User: The target is a putative acetyltransferase from Photobacterium: MITIKPAQSIDQNAIAQLHATSWQAVYAGLLDEQYLSKGVFSERGTIWQHRFSQPSANQRIFVASEQKKLLGFICIYLDQSDAQGTLIENLHVDTGTKGKGVGKALLQHAARVIQAEASHNGAYLEVLSQNVSAQRFYDYFGGNPVLSQQWQAPEGSLVDELVYQWEQIATILER

The starting minibinder is: QLRPYSYEFIEKRFIQLAKDIEDPELKERFYEIARERYREFLRRIEGKSPEEARELFEEFIRDLSEEAERLVREGEEAS

Predicted structure:
Amino acid sequence: MITIKPAQSIDQNAIAQLHATSWQAVYAGLLDEQYLSKGVFSERGTIWQHRFSQPSANQRIFVASEQKKLLGFICIYLDQSDAQGTLIENLHVDTGTKGKGVGKALLQHAARVIQAEASHNGAYLEVLSQNVSAQRFYDYFGGNPVLSQQWQAPEGSLVDELVYQWEQIATILER
Amino acid sequence: QLRPYSYEFIEKRFIQLAKDIEDPELKERFYEIARERYREFLRRIEGKSPEEARELFEEFIRDLSEEAERLVREGEEAS
Repeated sequence: MITIKPAQSIDQNAIAQLHATSWQAVYAGLLDEQYLSKGVFSERGTIWQHRFSQPSANQRIFVASEQKKLLGFICIYLDQSDAQGTLIENLHVDTGTKGKGVGKALLQHAARVIQAEASHNGAYLEVLSQNVSAQRFYDYFGGNPVLSQQWQAPEGSLVDELVYQWEQIATILER
Repeated sequence: QLRPYSYEFIEKRFIQLAKDIEDPELKERFYEIARERYREFLRRIEGKSPEEARELFEEFIRDLSEEAERLVREGEEAS
């Protein structure tokens, strides 16, 4: 049975590890190889230590778990942009659980939280232009690519990305 | 055109700017200020040209750097 709960500080290291390993797969060939092989774990650890020790009031983090095993997480910032609404900062699912609907469950859980707690009805995220599978996932949930831009990765590389937007997060729940 | 406006990049800059603020309460206050100013920055760049947005970004970072320096001095005086 998959459960979705607010993340606790005990989840910090598992989230950082999953985030780093997800980046190793997604950014292979796009970011510096030394960073992806080693540095990414320390760097993501620092980010997650900050997010758990100094959480902003609009930060929400949820974990999907099965029998104490972390299957995925989502991190959002409510009303981060007056124009676009809530930022969906991260959505990552363990590759070993692909096909169990964890990504859908996390995204829909976040949509319900946005609907209940945010002032703005919309949401946005940034996705790598080369990450076609993630784009198809967001397309399925009614997201629209509205902007192309470059993102500077933590190790300094520039990568192309798209900004996806939902004008109404209710669309996510209708799928 | 380079637009380092993603929250991921900015969050790393916040951590770097706050590194010398040793008082936990002052560090927390810095992050609150920084996050609010980031939201204000996002509002200010709406409809701006890439060049205008870059100038606003440089102003935003400079103002945060000055804020971090002020909080370091405040922590030293309060000891």

Where does it sit?

Advisor: Its first helix lies against target Trp23, Arg44, His50, Arg51, Tyr77 and Leu87, near the acidic Glu43 and Glu89. Its second helix meets target loops around Gln54 and Gln80, and its N-terminal loop runs beside the target strand carrying Gln150 and Trp151. All structures and binding outcomes here are computed predictions, not measurements.

User: If the starting design, our first baseline, acquires p.Ile15Phe/p.Glu46Val, which way does binding move?

Advisor: Sharply downward, by prediction, so the baseline stays. Binder Ile15 rests on target His50. Phenylalanine also reaches target Ile47, but binder Glu11 loses its own His50 contact, which suggests crowding. Valine gives up a faint contact with target Ala83. Either mutation could be responsible.

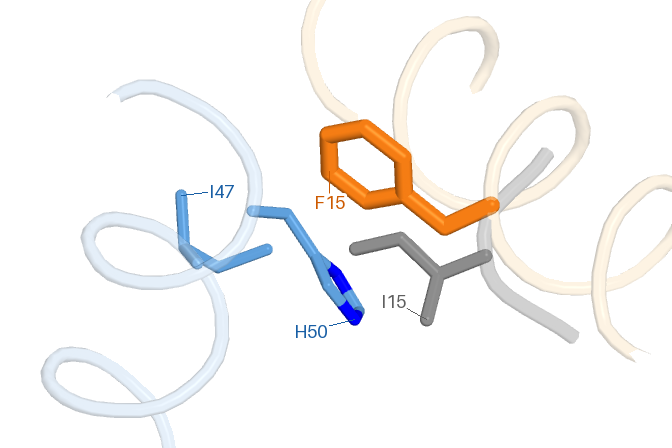
The p.Ile15Phe site, with the old side chain gray, the new one orange, and target Ile47 and His50 blue. Dashes in these pictures mark polar contacts in a single prediction; a bond that most other predictions lack is treated as absent in the text.

User: Could p.Leu2Val/p.Glu8Asp cost the binder some grip?

Advisor: No, the predicted grip tightens, and this becomes the baseline. The shorter aspartate keeps the salt bridge to target Arg44 and stays near Glu89, but in this model leaves Trp23, Arg51 and the like-charged Glu43. Valine grazes target Ser148 through Gln150, where leucine grazes only Gln150. These contacts don't clearly explain the gain.

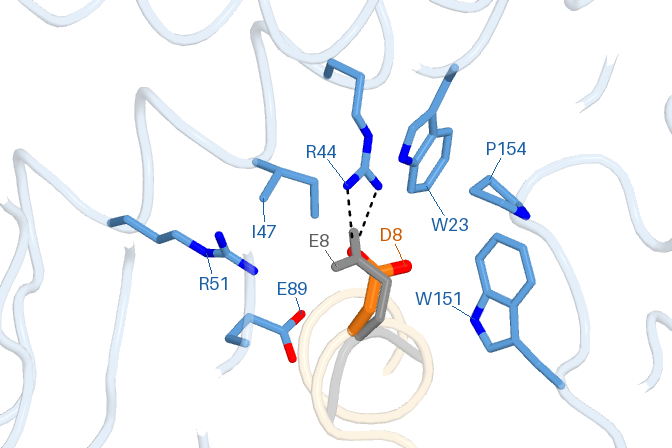
The p.Glu8Asp site among target Trp23, Arg44, Arg51 and Glu89.

User: Does p.Ser6Arg/p.Glu28Ser bind less well than the baseline?

Advisor: No, it is predicted to bind better, and both mutations carry forward. Binder Ser6 hydrogen-bonds to target Trp151, whereas arginine lies against Trp151, Glu126 and Glu161 and forms a salt bridge with Glu161. A long, positive side chain plausibly suits this acidic patch, though its effect isn't isolated. Binder position 28 skims target Gln54 either way.

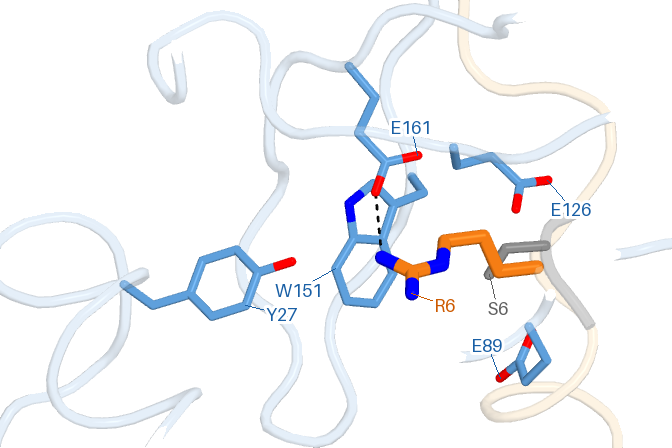
The p.Ser6Arg site with target Glu126, Trp151 and Glu161.

User: Should p.Arg6Asp/p.Ile15Trp be considered a downgrade?

Advisor: Yes, a large predicted downgrade. The variant cannot be placed reliably, so its contacts are unknown. Aspartate presumably turns attraction to target Glu161 into repulsion, and tryptophan may be too bulky beside target His50.

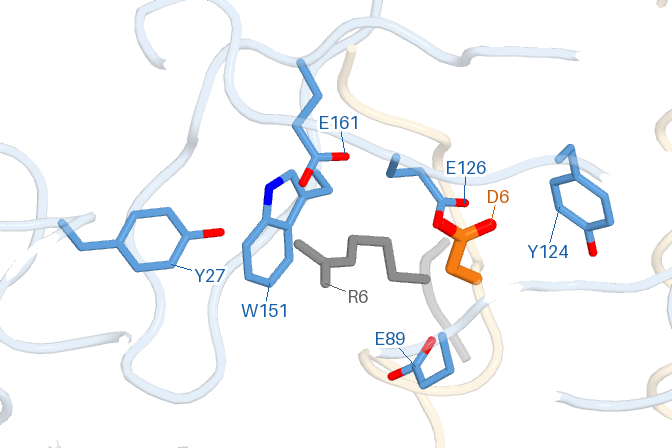
The p.Arg6Asp mutation, laid onto the earlier pose, near target Glu126, Trp151 and Glu161.

User: Which way would binding move with p.Ile15Arg/p.Leu42Ile?

Advisor: Far downward, the prediction says, with no trustworthy binding geometry. A long, charged side chain replaces the compact hydrophobic one against target His50, while binder Leu42 has only a marginal contact with target Gln80 to lose. That makes position 15 the likelier cause, without proving it.

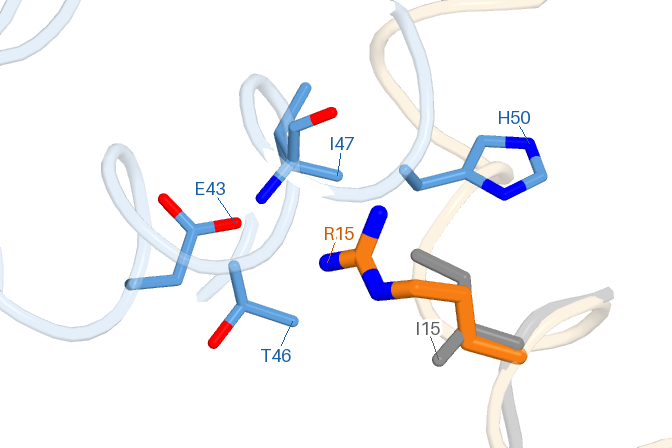
The p.Ile15Arg mutation, laid onto the earlier pose, near target Ile47 and His50.

User: Could p.Arg39Ala loosen the grip?

Advisor: Yes, the modelled grip loosens, so arginine stays. It lies against target Gln80, which alanine scarcely reaches. That packing appears useful, and a new contact between binder Gln1 and target Leu147 doesn't make up the loss.

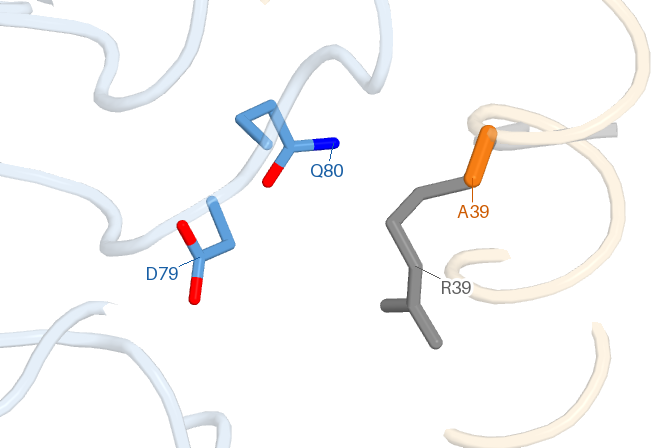
The p.Arg39Ala site beside target Asp79 and Gln80.

User: Does p.Gln1Leu/p.Tyr7Thr bind less well?

Advisor: Yes, far less well in the prediction. Binder Tyr7 covers target Tyr77 and Leu87, while threonine keeps Tyr77 but trades Leu87 for Glu89. Binder Leu1 settles more firmly than glutamine on target Leu147, and binder Arg6 gains a salt bridge to target Glu126. Losing the ring's broad hydrophobic surface may outweigh both.

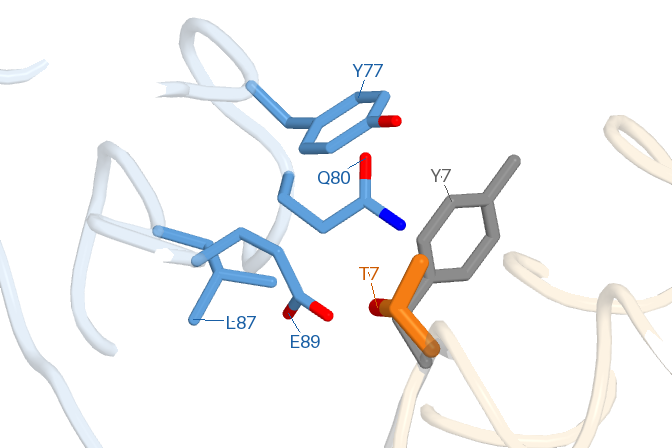
The p.Tyr7Thr site with target Tyr77, Leu87 and Glu89.

User: Is p.Pro4Gly a downgrade from the baseline?

Advisor: No, a predicted upgrade, and the new baseline. Proline only brushes target Gln149. With glycine, binder residues 2 and 4 both form backbone-to-backbone hydrogen bonds with target Gln150, and binder Gln1 rests against it too. Glycine has the flexibility and amide hydrogen that proline lacks, which probably lets the loop pair with the strand.

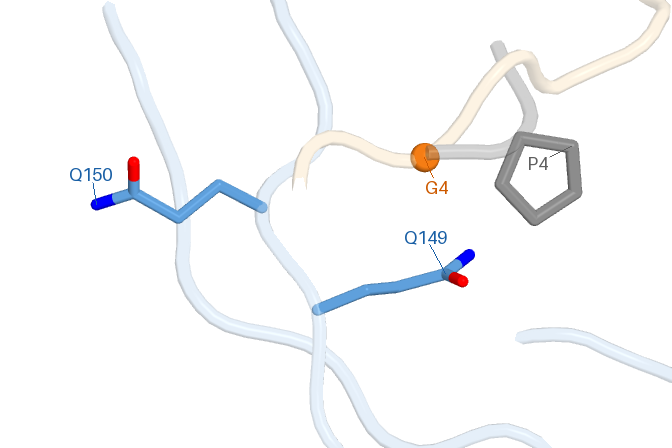
The p.Pro4Gly site beside target Gln149 and Gln150.

User: If the baseline acquires p.Val2Asn/p.Lys12Leu, where does binding go?

Advisor: Probably nowhere: the prediction is flat and the baseline stands. Asparagine preserves the backbone bond to target Gln150. Leucine exchanges lysine's hydrogen bond to the target Pro154 backbone for packing against Glu43, Ile47 and Pro154, while binder Phe9 leaves target Gln152. Gains and losses may cancel.

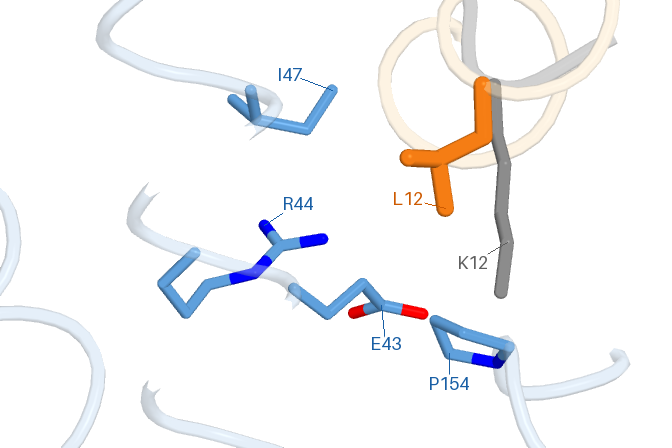
The p.Lys12Leu site with target Glu43, Ile47 and Pro154.

User: Could p.Lys12Leu/p.Tyr31Phe cost some grip?

Advisor: No, the expected grip is unchanged, and neither mutation is kept. Leucine again swaps the hydrogen bond for contact with target Glu43 and Ile47. Phenylalanine sits against target His50 and Gln54 as tyrosine does, so the hydroxyl seems dispensable.

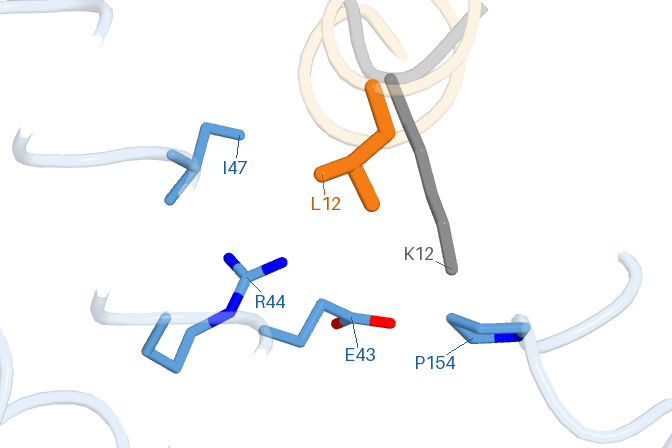
The p.Lys12Leu site in this variant, with target Glu43, Arg44, Ile47 and Pro154.

User: Does p.Val2Asn/p.Tyr7Arg bind less well than the baseline?

Advisor: Yes, it is predicted to bind less well. Asparagine bonds to target Glu126 and Gln149, and both backbone bonds to Gln150 disappear. Arginine retains tyrosine's packing on target Tyr77 and Leu87 and adds hydrogen bonds to Tyr77 and Gln80, but approaches the target's positive Arg51. Lost pairing or repulsion could each contribute.

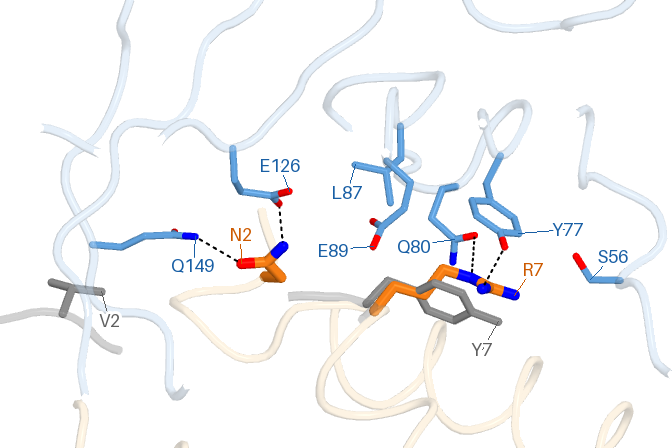
The p.Val2Asn/p.Tyr7Arg sites with target Tyr77, Gln80, Leu87, Glu126 and Gln149.

User: Would p.Arg3Val/p.Arg35Gly count as a downgrade?

Advisor: No, it is modelled as a lateral move and isn't adopted. Binder position 3 meets the target only lightly either way. Glycine gives up arginine's hydrogen bonds to target His50 and the Gln54 backbone, along with packing on Ser56. The contacts don't explain why this costs so little.

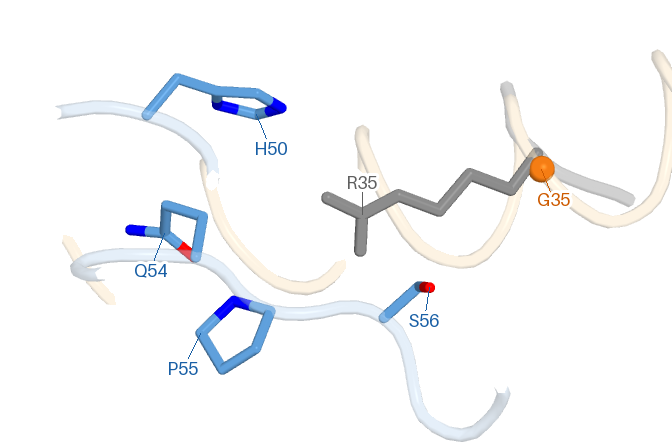
The p.Arg35Gly site with target His50, Gln54 and Ser56.

User: Which direction does binding take with p.Asp8Ile?

Advisor: Steeply downward in the prediction, leaving no dependable pose. In the current baseline, binder Asp8 forms salt bridges with both target Arg44 and Arg51, despite the nearby Glu43 and Glu89. Isoleucine cannot pair with either arginine, so this single mutation suggests the acid is an anchor.

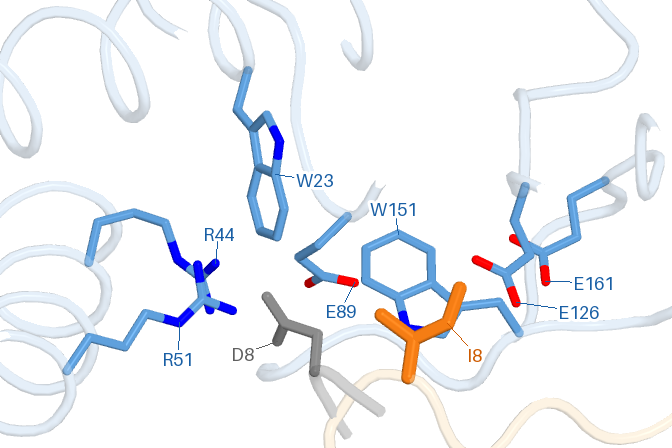
The p.Asp8Ile mutation, laid onto the earlier pose, near target Arg44, Arg51 and Glu89.

User: Could p.Asp8Asn/p.Lys12Arg weaken the grip?

Advisor: Yes, the computed grip loosens greatly, and the binder's placement becomes uncertain. Asparagine has aspartate's size without its charge, again pointing to the salt bridges with target Arg44 and Arg51. Replacing the lysine that bonds to target Pro154 may also matter.

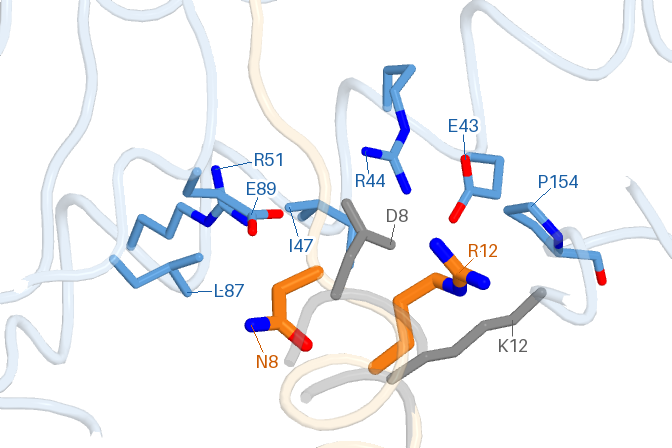
The p.Asp8Asn/p.Lys12Arg mutations, laid onto the earlier pose, near target Arg44, Arg51 and Pro154.

User: Does p.Val2Asn alone bind less well?

Advisor: Yes, much less well, by prediction. Asparagine turns to target Glu126 and Gln149, and the loop loses its packing and both backbone bonds at target Gln150. The polar side chain may draw the loop out of its pairing. That fits the flat round with p.Val2Asn/p.Lys12Leu, where the pairing survives, although why it survives there is unclear.

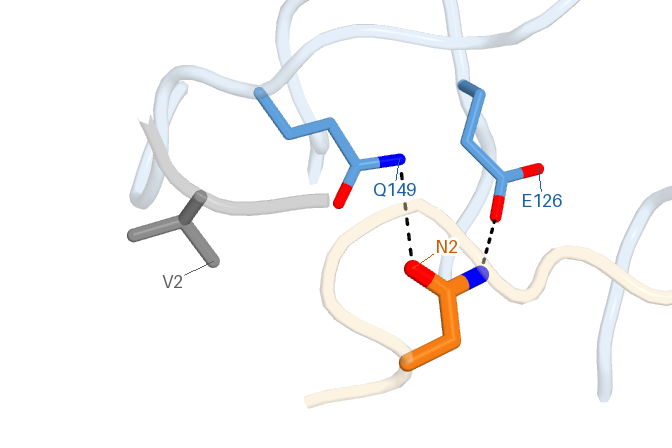
The p.Val2Asn site with target Glu126 and Gln149, the old binder laid onto the new pose.

User: Should p.Glu46Arg be considered a downgrade?

Advisor: No, it is predicted to be essentially a lateral move, and the baseline stays. Arginine leans on target Ala83, which glutamate only skims. Charge seems to matter little at this edge of the interface.

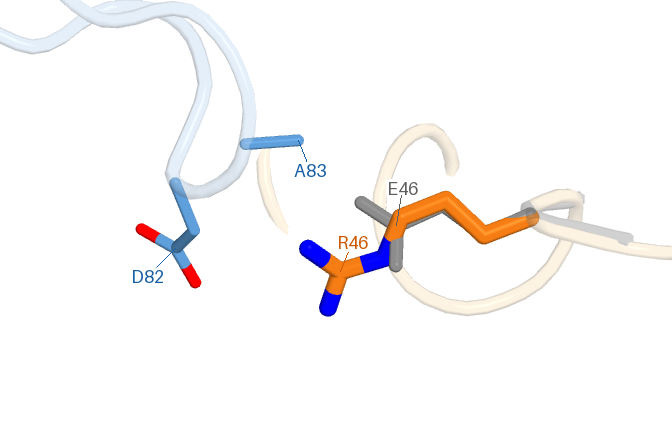
The p.Glu46Arg site beside target Asp82 and Ala83.

User: Which design is best overall?

Advisor: The one carrying p.Leu2Val/p.Pro4Gly/p.Ser6Arg/p.Glu8Asp/p.Glu28Ser, which has a confidently modelled interface and is predicted to bind far better than the start: QVRGYRYDFIEKRFIQLAKDIEDPELKSRFYEIARERYREFLRRIEGKSPEEARELFEEFIRDLSEEAERLVREGEEAS

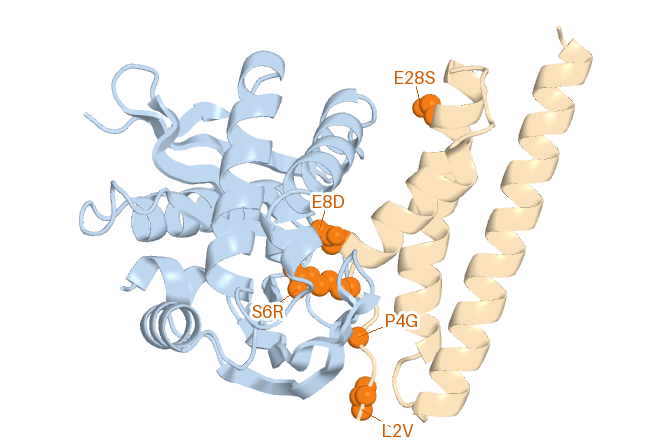
The final complex, with the target pale blue, the binder pale orange, and side chains that differ from the start as orange spheres.

User: What does this target want from a binder?

Advisor: The predictions favor matched charges: an acid at binder position 8 for target Arg44 and Arg51, and arginine at position 6 for target Glu126, Trp151 and Glu161. They also favor a loop that pairs its backbone with target Gln150, with glycine at binder position 4 and valine at 2. For packing, they favor binder Tyr7 against target Tyr77 and Leu87, binder Ile15 against target His50, and binder Arg39 against target Gln80. Binder positions 3, 12, 31, 35 and 46 appear more tolerant.

They disfavor removing the binder's charge at 8, proline at 4, alanine at 39 and, in most settings tried, asparagine at 2. An acid at 6, threonine at 7 and larger side chains at 15 also look unfavorable, though that evidence comes only from paired mutations.